Biochemist: The target is a MerR-family transcriptional regulator from Pseudomonadota: MKLLDISVFSELSGVSPSILRYYEEIGLIHSVARKELRLQFDTQVTTQHALISLGKMAGFSLEKIKGMLAKDGTPQ

The starting binder is an antibody Fv: VH: QVQLQESGPGLVAPSQSLSITCTVSGFSLTSYDVNWVRQPPGKGLEWLGMIFSDGDTDYNSALKSRLSISKDNSKSQVFLKMNSLHTDDTARYYCARDRPPYIDYWGQGTTLTVSS VL: DIVLTQSPASLSASVGETVTITCRASGNVFNFLAWYQQKQGKSPQLLVYYASNLADGVPSRFSGSGSGTQYSLKINSLQPDDFGSYYCQHVWSNPHTFGGGTKLEIK

A model of the two together, with the target as the first chain:
């Protein structure tokens, strides 16, 4: 029930849907459903995006950030 | 070969609506996103919006109230509709393939003139 | 909206010269920036993606660089085919804005 539509996620993050879809394609974030055609995320994705943003500000590659998120025990 | 070809009415009166068709070949609309971009005569490029492979859309927020992008995957066609035309909408209109997140192929463009 | 400011707006150069075009963003675009070439009367073509990667078939005399809010396109040893207009574009946020363009003319 606590789903975040990609359009709402884009508004909250200030990041275009194109980049959010790219992040999902390369495995940095994960959608959990679709409502009609639009990707839906668990609301915890905002925490994942904040961590991605910090890593990019620190100068890390997206591949390194992806590895760091997996190590943090966020995945099951 | 990847190709995109735009076709539209050429000349339209102010306050009317625009409909442009982009016909694609060499790729599937279920695998790639398509952008719309315009260029007024002698001026730069303006992104209008896009339709994703799954059918979702994203529009330039400044134009969103007047734009609609749709597609027919089986016909390999993408459609741009724009309402309430002004003379400032005179431009060359392009459709362009996106391999997220970057445009990699452009159509030839079609010219729209809005004049009374 | 993130505004991209290109400079110079135009320049004249001779074949064999090296030129640099800059693109300054009003906010960080995190290397989600591309460069396009548009020859007179033709459609744009992709030159550089993700700030520094050359698109397939683009000669190695083109190079892109930069990060954050400052990006550049460099053309070494200009050829006759390189004259035209150049645009940067970001895709980080809505709208996906283009720079104002740089017209490169033969001297």
């Amino acid at each position: 029930m606590k789903l975040l539509d990609i359009s709402v996620f884009s508004e909250l993050s200030g990041v275009s849907p194109s980049i959010l879809r790219y992040y999902e394609e390369i495995g940095l974030i994960h959608s959990v459903a679709r409502k009609e055609l639009r990707l839906q995320f668990d609301t915890q994705v905002t925490t994942q995006h904040a961590l991605i943003s910090l890593g990019k500000m620190a100068g890390f590659s997206l591949e390194k950030i992806k590895g760091m998120l997996a190590k943090d025990g966020t995945p099951q | 070969q990847v190709q995109l070809q735009e076709s539209g009415p050429g000349l339209v009166a102010p306050s009317q609506s625009l409909s442009i068709t982009c016909t694609v070949s060499g790729f599937s609309l279920t695998s790639y996103d398509v952008n719309w971009v315009r260029q007024p005569p002698g001026k730069g490029l303006e992104w209008l919006g896009m339709i994703f492979s799954d059918g979702d859309t994203d529009y330039n927020s400044a134009l969103k109230s007047r734009l609609s992008i749709s597609k027919d995957n089986s016909k390999s066609q993408v459609f741009l509709k724009m309402n309430s035309l002004h003379t400032d909408d005179t431009a060359r209109y392009y459709c362009a393939r996106d391999r997220p997140p970057y445009i990699d192929y452009w159509g030839q463009g079609t010219t729209l003139t809005v004049s009374s | 909206d993130i505004v991209l400011t290109q400079s110079p707006a135009s320049l004249s150069a001779s074949v064999g010269e090296t030129v640099t075009i800059t693109c300054r963003a009003s906010g960080n675009v995190f290397n989600f920036l591309a460069w396009y070439q548009q020859k007179q009367g033709k459609s744009p073509q992709l030159l550089v993606y993700y700030a520094s990667n050359l698109a397939d078939g683009v000669p190695s005399r083109f190079s892109g660089s930069g990060s954050g809010t400052q990006y550049s396109l460099k053309i070494n040893s200009l050829q006759p085919d390189d004259f035209g207009s150049y645009y940067c574009q970001h895709v980080w946020s809505n709208p996906h804005t283009f720079g104002g363009g740089t017209k490169l003319e033969i001297k």

Where do they meet?

Structural biologist: Every structure and binding effect here comes from prediction, not from laboratory measurement. H: and L: mark the binder's heavy and light chains, each numbered sequentially, and target residues have no prefix.

The site centres on a helix bearing P17, S18, I19, R21 and Y22. H:F52, H:P101 and L:F32 rest against it, while H:D54 and H:D56 form salt bridges with R21. L:V91 and L:W92 make backbone hydrogen bonds to S16 in the preceding loop. Each step is compared with the reference, the best design so far.

Biochemist: What would you expect from H:D54E + L:V91T?

Structural biologist: Probably weaker binding, so the start remains the reference. Glutamate keeps the salt bridges to R21 and R34 but loses the packing against R34, while threonine preserves the backbone bond to S16. H:P100 gains contact with Y22, so the contacts offer no clear explanation.

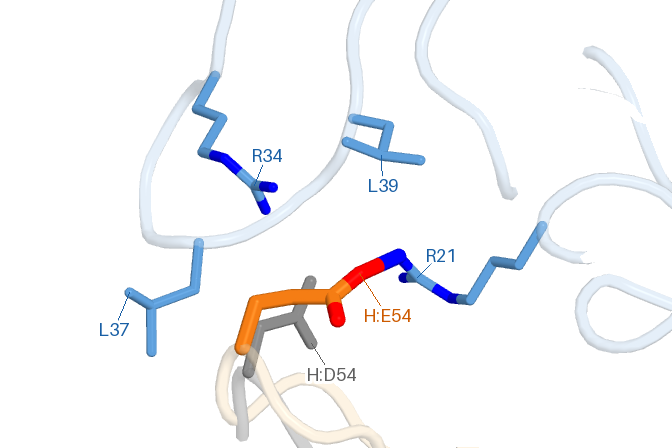
H:D54E beside R21, R34 and L37, with the old side chain gray, the new one orange and target residues blue. The close-ups each come from a single predicted structure, whose polar contacts are dashed; a bond that most other predictions lack is treated as absent in the text.

Biochemist: What is the predicted consequence of H:P100R + L:F30W?

Structural biologist: Improvement, and both changes enter the reference. Proline only grazes Y22 and E25, whereas arginine lies along R21 and Y22 and forms a salt bridge with E25, despite R21's nearby positive charge. The larger tryptophan ring keeps K56 and also reaches M57. Either change could be responsible.

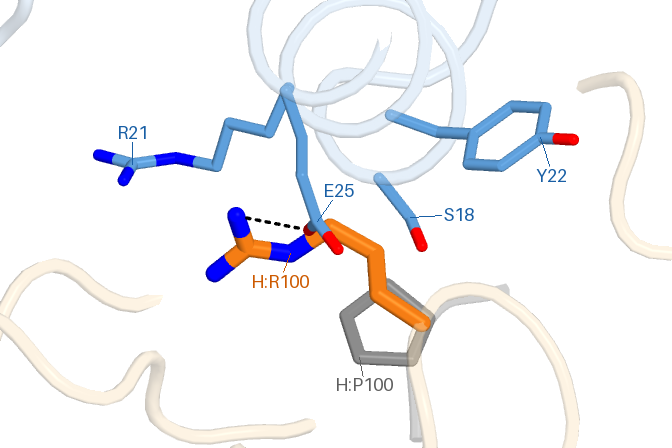
H:P100R with S18, R21, Y22 and E25.

Biochemist: Say we introduce H:D54G + H:P101A. Gain, loss or no real change?

Structural biologist: A predicted loss. Glycine gives up the salt bridges to R21 and R34, and alanine touches S18 instead of proline's partners, I19 and Y22. New contacts, including L:Y50 against Y22, apparently cannot compensate.

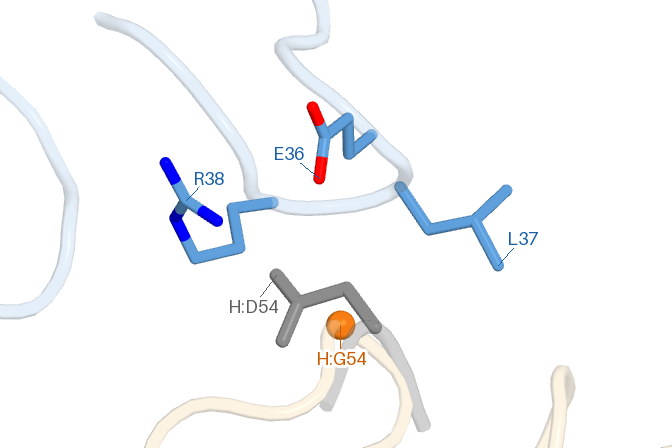
H:D54G near E36, L37 and R38, with the old binder laid onto the new pose.

Biochemist: Is L:F32G + L:W92Y tolerated without loss of predicted affinity?

Structural biologist: No, predicted affinity falls sharply. Glycine removes the ring covering I19 and Y22. Tyrosine retains V15 and the backbone bonding to S16, but also lets go of I19. Uncovering that hydrophobic side chain is a plausible cost.

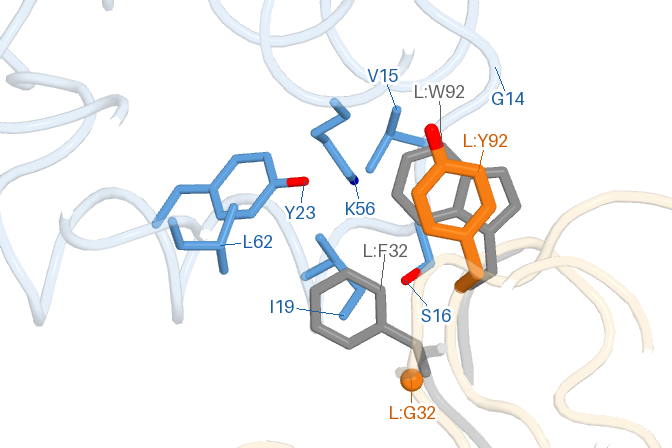
L:W92Y and L:F32G around V15, S16, I19 and Y23.

Biochemist: How does H:D54V + H:R100T fare against the reference?

Structural biologist: It fares worse in the prediction. Valine still touches R34 and threonine Y22, but these neutral side chains forfeit the salt bridges to R21, R34 and E25, which may explain the decline.

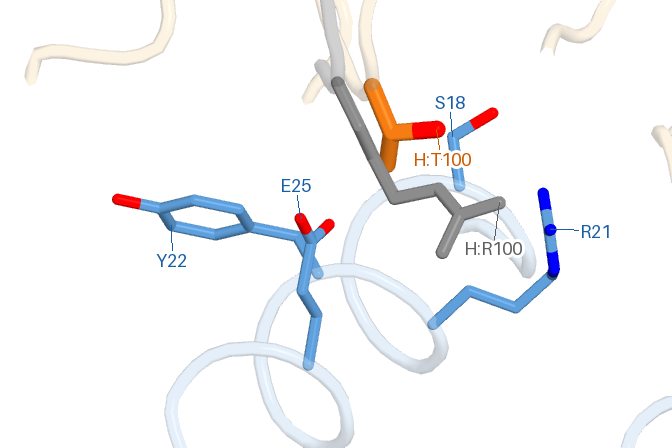
H:R100T beside S18, R21, Y22 and E25.

Biochemist: What should I expect with H:F52S + H:D58K?

Structural biologist: Expect much weaker binding. The variant has no reliable placement, so its contacts are unknown. Serine removes a ring that lies on P17, S18 and R21, and lysine reverses a charge beside P17, near the target's arginines. Either could hurt.

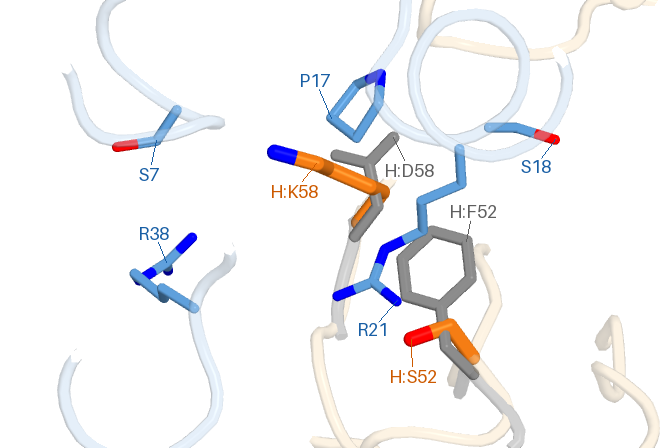
H:F52S and H:D58K near P17, S18 and R21, with the variant laid onto the earlier design's pose.

Biochemist: A verdict on the modelled effect of H:D54Y + L:V91E?

Structural biologist: Improvement, making this the reference. Tyrosine trades aspartate's salt bridges for broad packing across I6, R21, L37 and R38. A ring can suit both aliphatic side chains and the flat ends of arginines.

R21 changes partners, leaving H:F52 and H:D56 for a salt bridge with H:D33 and a hydrogen bond with H:S53, while H:T30 meets L37. L:E91 simply keeps the backbone bond to S16. The contacts point toward tyrosine, but its effect is not isolated.

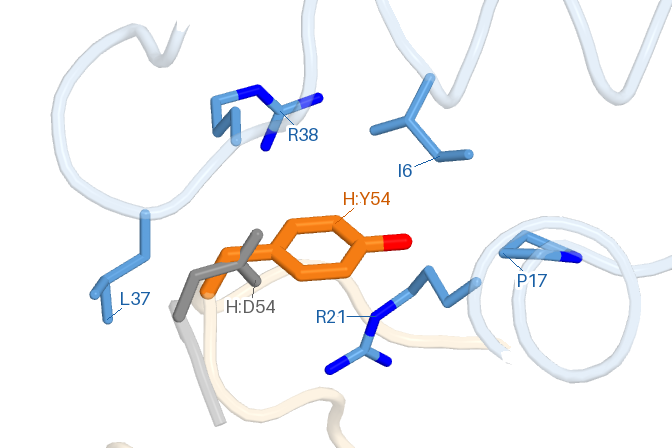
H:D54Y among I6, R21, L37 and R38, with the old binder laid onto the new pose.

Biochemist: Suppose we make H:R100N + L:F32G. Gain, loss or neither?

Structural biologist: A computed loss. Asparagine hydrogen-bonds to S18 and R21 but drops the salt bridge to E25. Glycine merely brushes I19, where phenylalanine covers I19, Y22 and Y23. H:P101 and L:Y50 pick up I19 and Y22 respectively, seemingly too little to fill the gap.

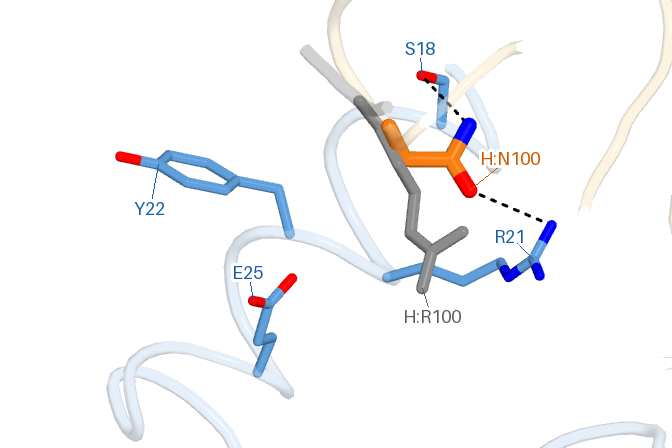
H:R100N with S18, R21, Y22 and E25.

Biochemist: Does predicted affinity hold up with H:F52Y + L:S93I?

Structural biologist: Yes, it is even expected to improve, and both changes carry forward. Tyrosine sits on P17 as phenylalanine does, and isoleucine, like serine, only skims the loop around G14 and S16. H:P101 gains packing against I19, but the changed residues' own contacts do not explain the result.

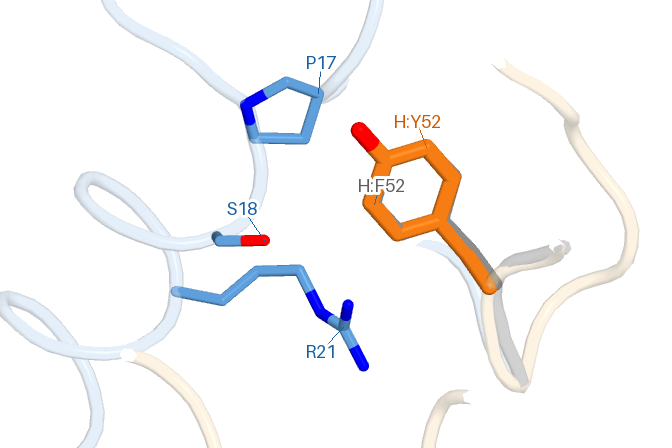
H:F52Y beside P17, S18 and R21.

Biochemist: How does H:Y52L + H:Y54F compare with the reference?

Structural biologist: It is predicted to fare far worse, with no trustworthy bound structure. Leucine removes the ring on P17, and phenylalanine removes the hydroxyl from the ring among I6, R21, L37 and R38. Which matters more is unresolved.

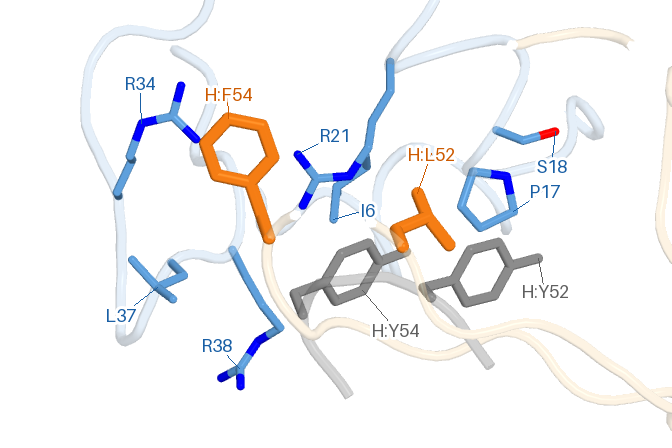
H:Y54F and H:Y52L with I6, P17, R21, L37 and R38.

Biochemist: What would you anticipate from H:S53D + H:Y54L?

Structural biologist: Much weaker predicted binding. Aspartate turns a hydrogen bond with R21 into a salt bridge, but leucine reaches only R34 and L37. H:D33 loses R21, H:T30 loses L37, and H:D56 switches from R38 to R21. The new charge pairs seem a poor exchange for the arrangement around tyrosine.

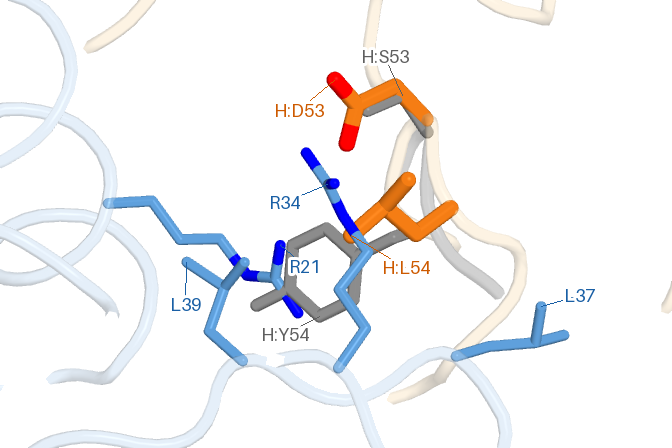
H:Y54L and H:S53D near R21, R34 and L37, with the old binder laid onto the new pose.

Biochemist: Your forecast for H:Y52M + H:R100K?

Structural biologist: Decline. Methionine still touches P17, and lysine keeps arginine's contacts, including the salt bridge to E25, so lost partners cannot explain it. Perhaps a flat ring or guanidinium group fits better than its flexible substitute.

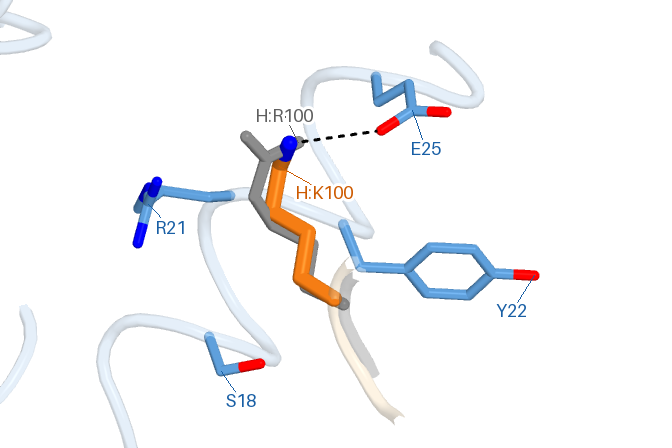
H:R100K beside S18, R21, Y22 and E25.

Biochemist: With H:Y52E + H:S53Y, is it gain, loss or no real change?

Structural biologist: A large predicted loss, despite new contacts. Glutamate keeps P17 and pairs with R21. The new tyrosine lies against R21 and L37 and hydrogen-bonds to the L37 backbone. However, serine's hydrogen bond to R21 disappears, and H:Y54 loses R21 too. Crowding there, or losing the ring over P17, may outweigh the additions.

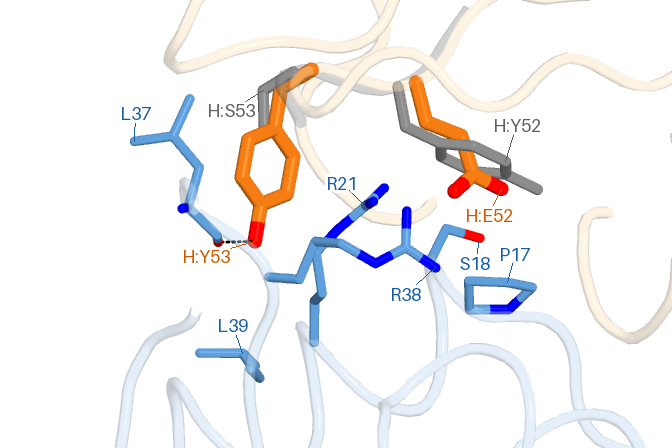
H:S53Y and H:Y52E around P17, R21 and L37.

Biochemist: Is H:D33G + L:Y50W predicted to be tolerated?

Structural biologist: No, computed binding is far poorer, and the binder's position becomes uncertain. Glycine removes the carboxylate paired with R21, while tryptophan adds bulk where tyrosine meets L62. Either is a possible cause.

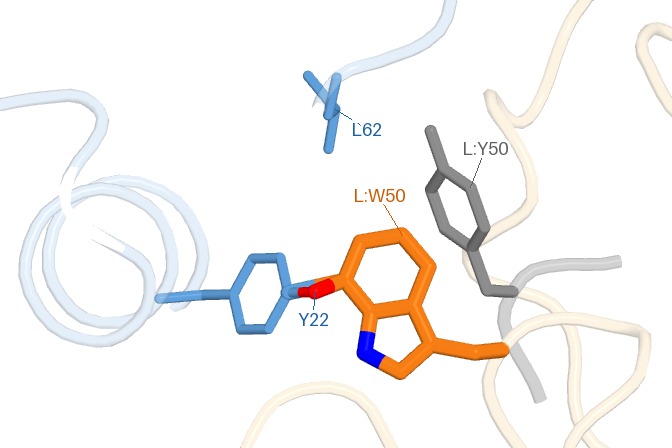
L:Y50W with Y22 and L62.

Biochemist: Briefly, how does H:Y54V + L:F32S fare?

Structural biologist: Far worse, by prediction, and without a dependable pose. The reference has one ring against I6, R21, L37 and R38, and the other against I19, Y22 and Y23. Valine and serine are presumably too small to cover those surfaces.

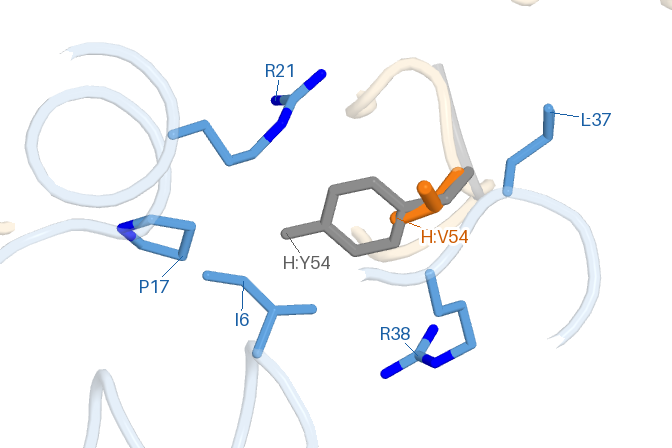
H:Y54V near I6, R21, L37 and R38, with the variant laid onto the earlier design's pose.

Biochemist: What do you expect of H:R99N + L:N94Y?

Structural biologist: I expect much weaker binding. H:R99 forms a salt bridge with E25, whereas asparagine finds no lasting partner. L:Y94 stays at the margin near S16, and L:W92 gains backbone bonding to that residue. The lost charge pair is the clearest suspect, though tyrosine may contribute.

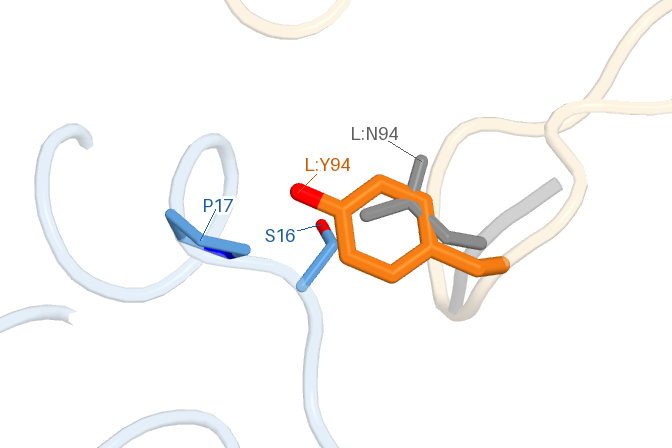
L:N94Y beside S16 and P17.

Biochemist: How would you sum up H:D56G + L:Y50V?

Structural biologist: A steep predicted decline. Glycine loses the salt bridge to R38, and valine loses tyrosine's contact with L62. This suggests that at least one of these flanking positions matters considerably.

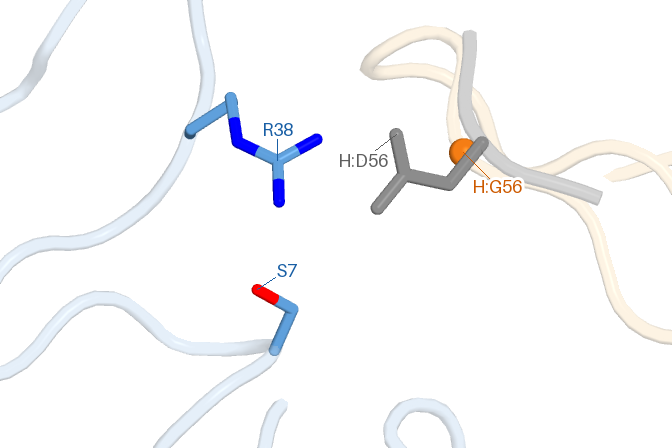
H:D56G with S7 and R38.

Biochemist: Which design comes out best overall?

Structural biologist: The one carrying H:F52Y + H:D54Y + H:P100R + L:F30W + L:V91E + L:S93I. It is predicted to bind far better than the start, with a confidently modelled interface: VH: QVQLQESGPGLVAPSQSLSITCTVSGFSLTSYDVNWVRQPPGKGLEWLGMIYSYGDTDYNSALKSRLSISKDNSKSQVFLKMNSLHTDDTARYYCARDRRPYIDYWGQGTTLTVSS VL: DIVLTQSPASLSASVGETVTITCRASGNVWNFLAWYQQKQGKSPQLLVYYASNLADGVPSRFSGSGSGTQYSLKINSLQPDDFGSYYCQHEWINPHTFGGGTKLEIK

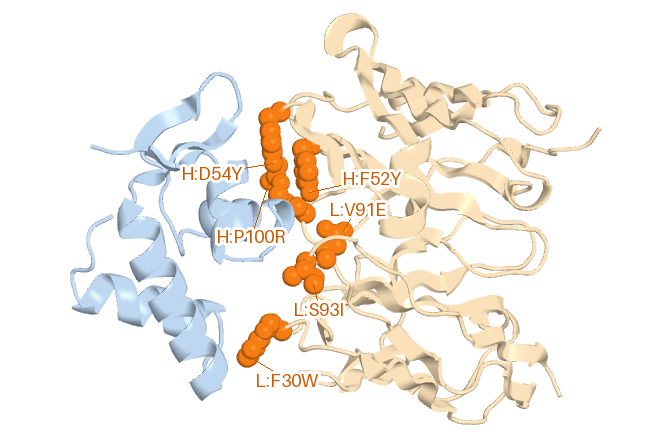
The whole final complex, with the target pale blue, the binder pale orange and side chains that differ from the start as orange spheres.

Biochemist: So what does this target want from a binder?

Structural biologist: The predictions favor aromatic cover along the helix and its flanks. That means H:Y52 on P17, H:Y54 across I6, R21, L37 and R38, and L:F32 on I19, Y22 and Y23. L:W92 covers V15 and I19 and, with L:E91, holds S16 through backbone hydrogen bonds. L:W30 and L:Y50 extend the surface to K56, M57 and L62, and compact H:P101 fits against I19 and Y22.

They also favor matched charges around those rings: acidic H:D33 and H:D56 facing R21 and R38, a small polar H:S53 beside R21, and basic H:R99 and H:R100 facing E25.

Because the changes come in pairs, individual contributions remain inferences. Still, the predictions argue against replacing the rings with nonaromatic side chains, stripping away those charge partners, or adding a salt bridge to R21 at the expense of the aromatic packing around it.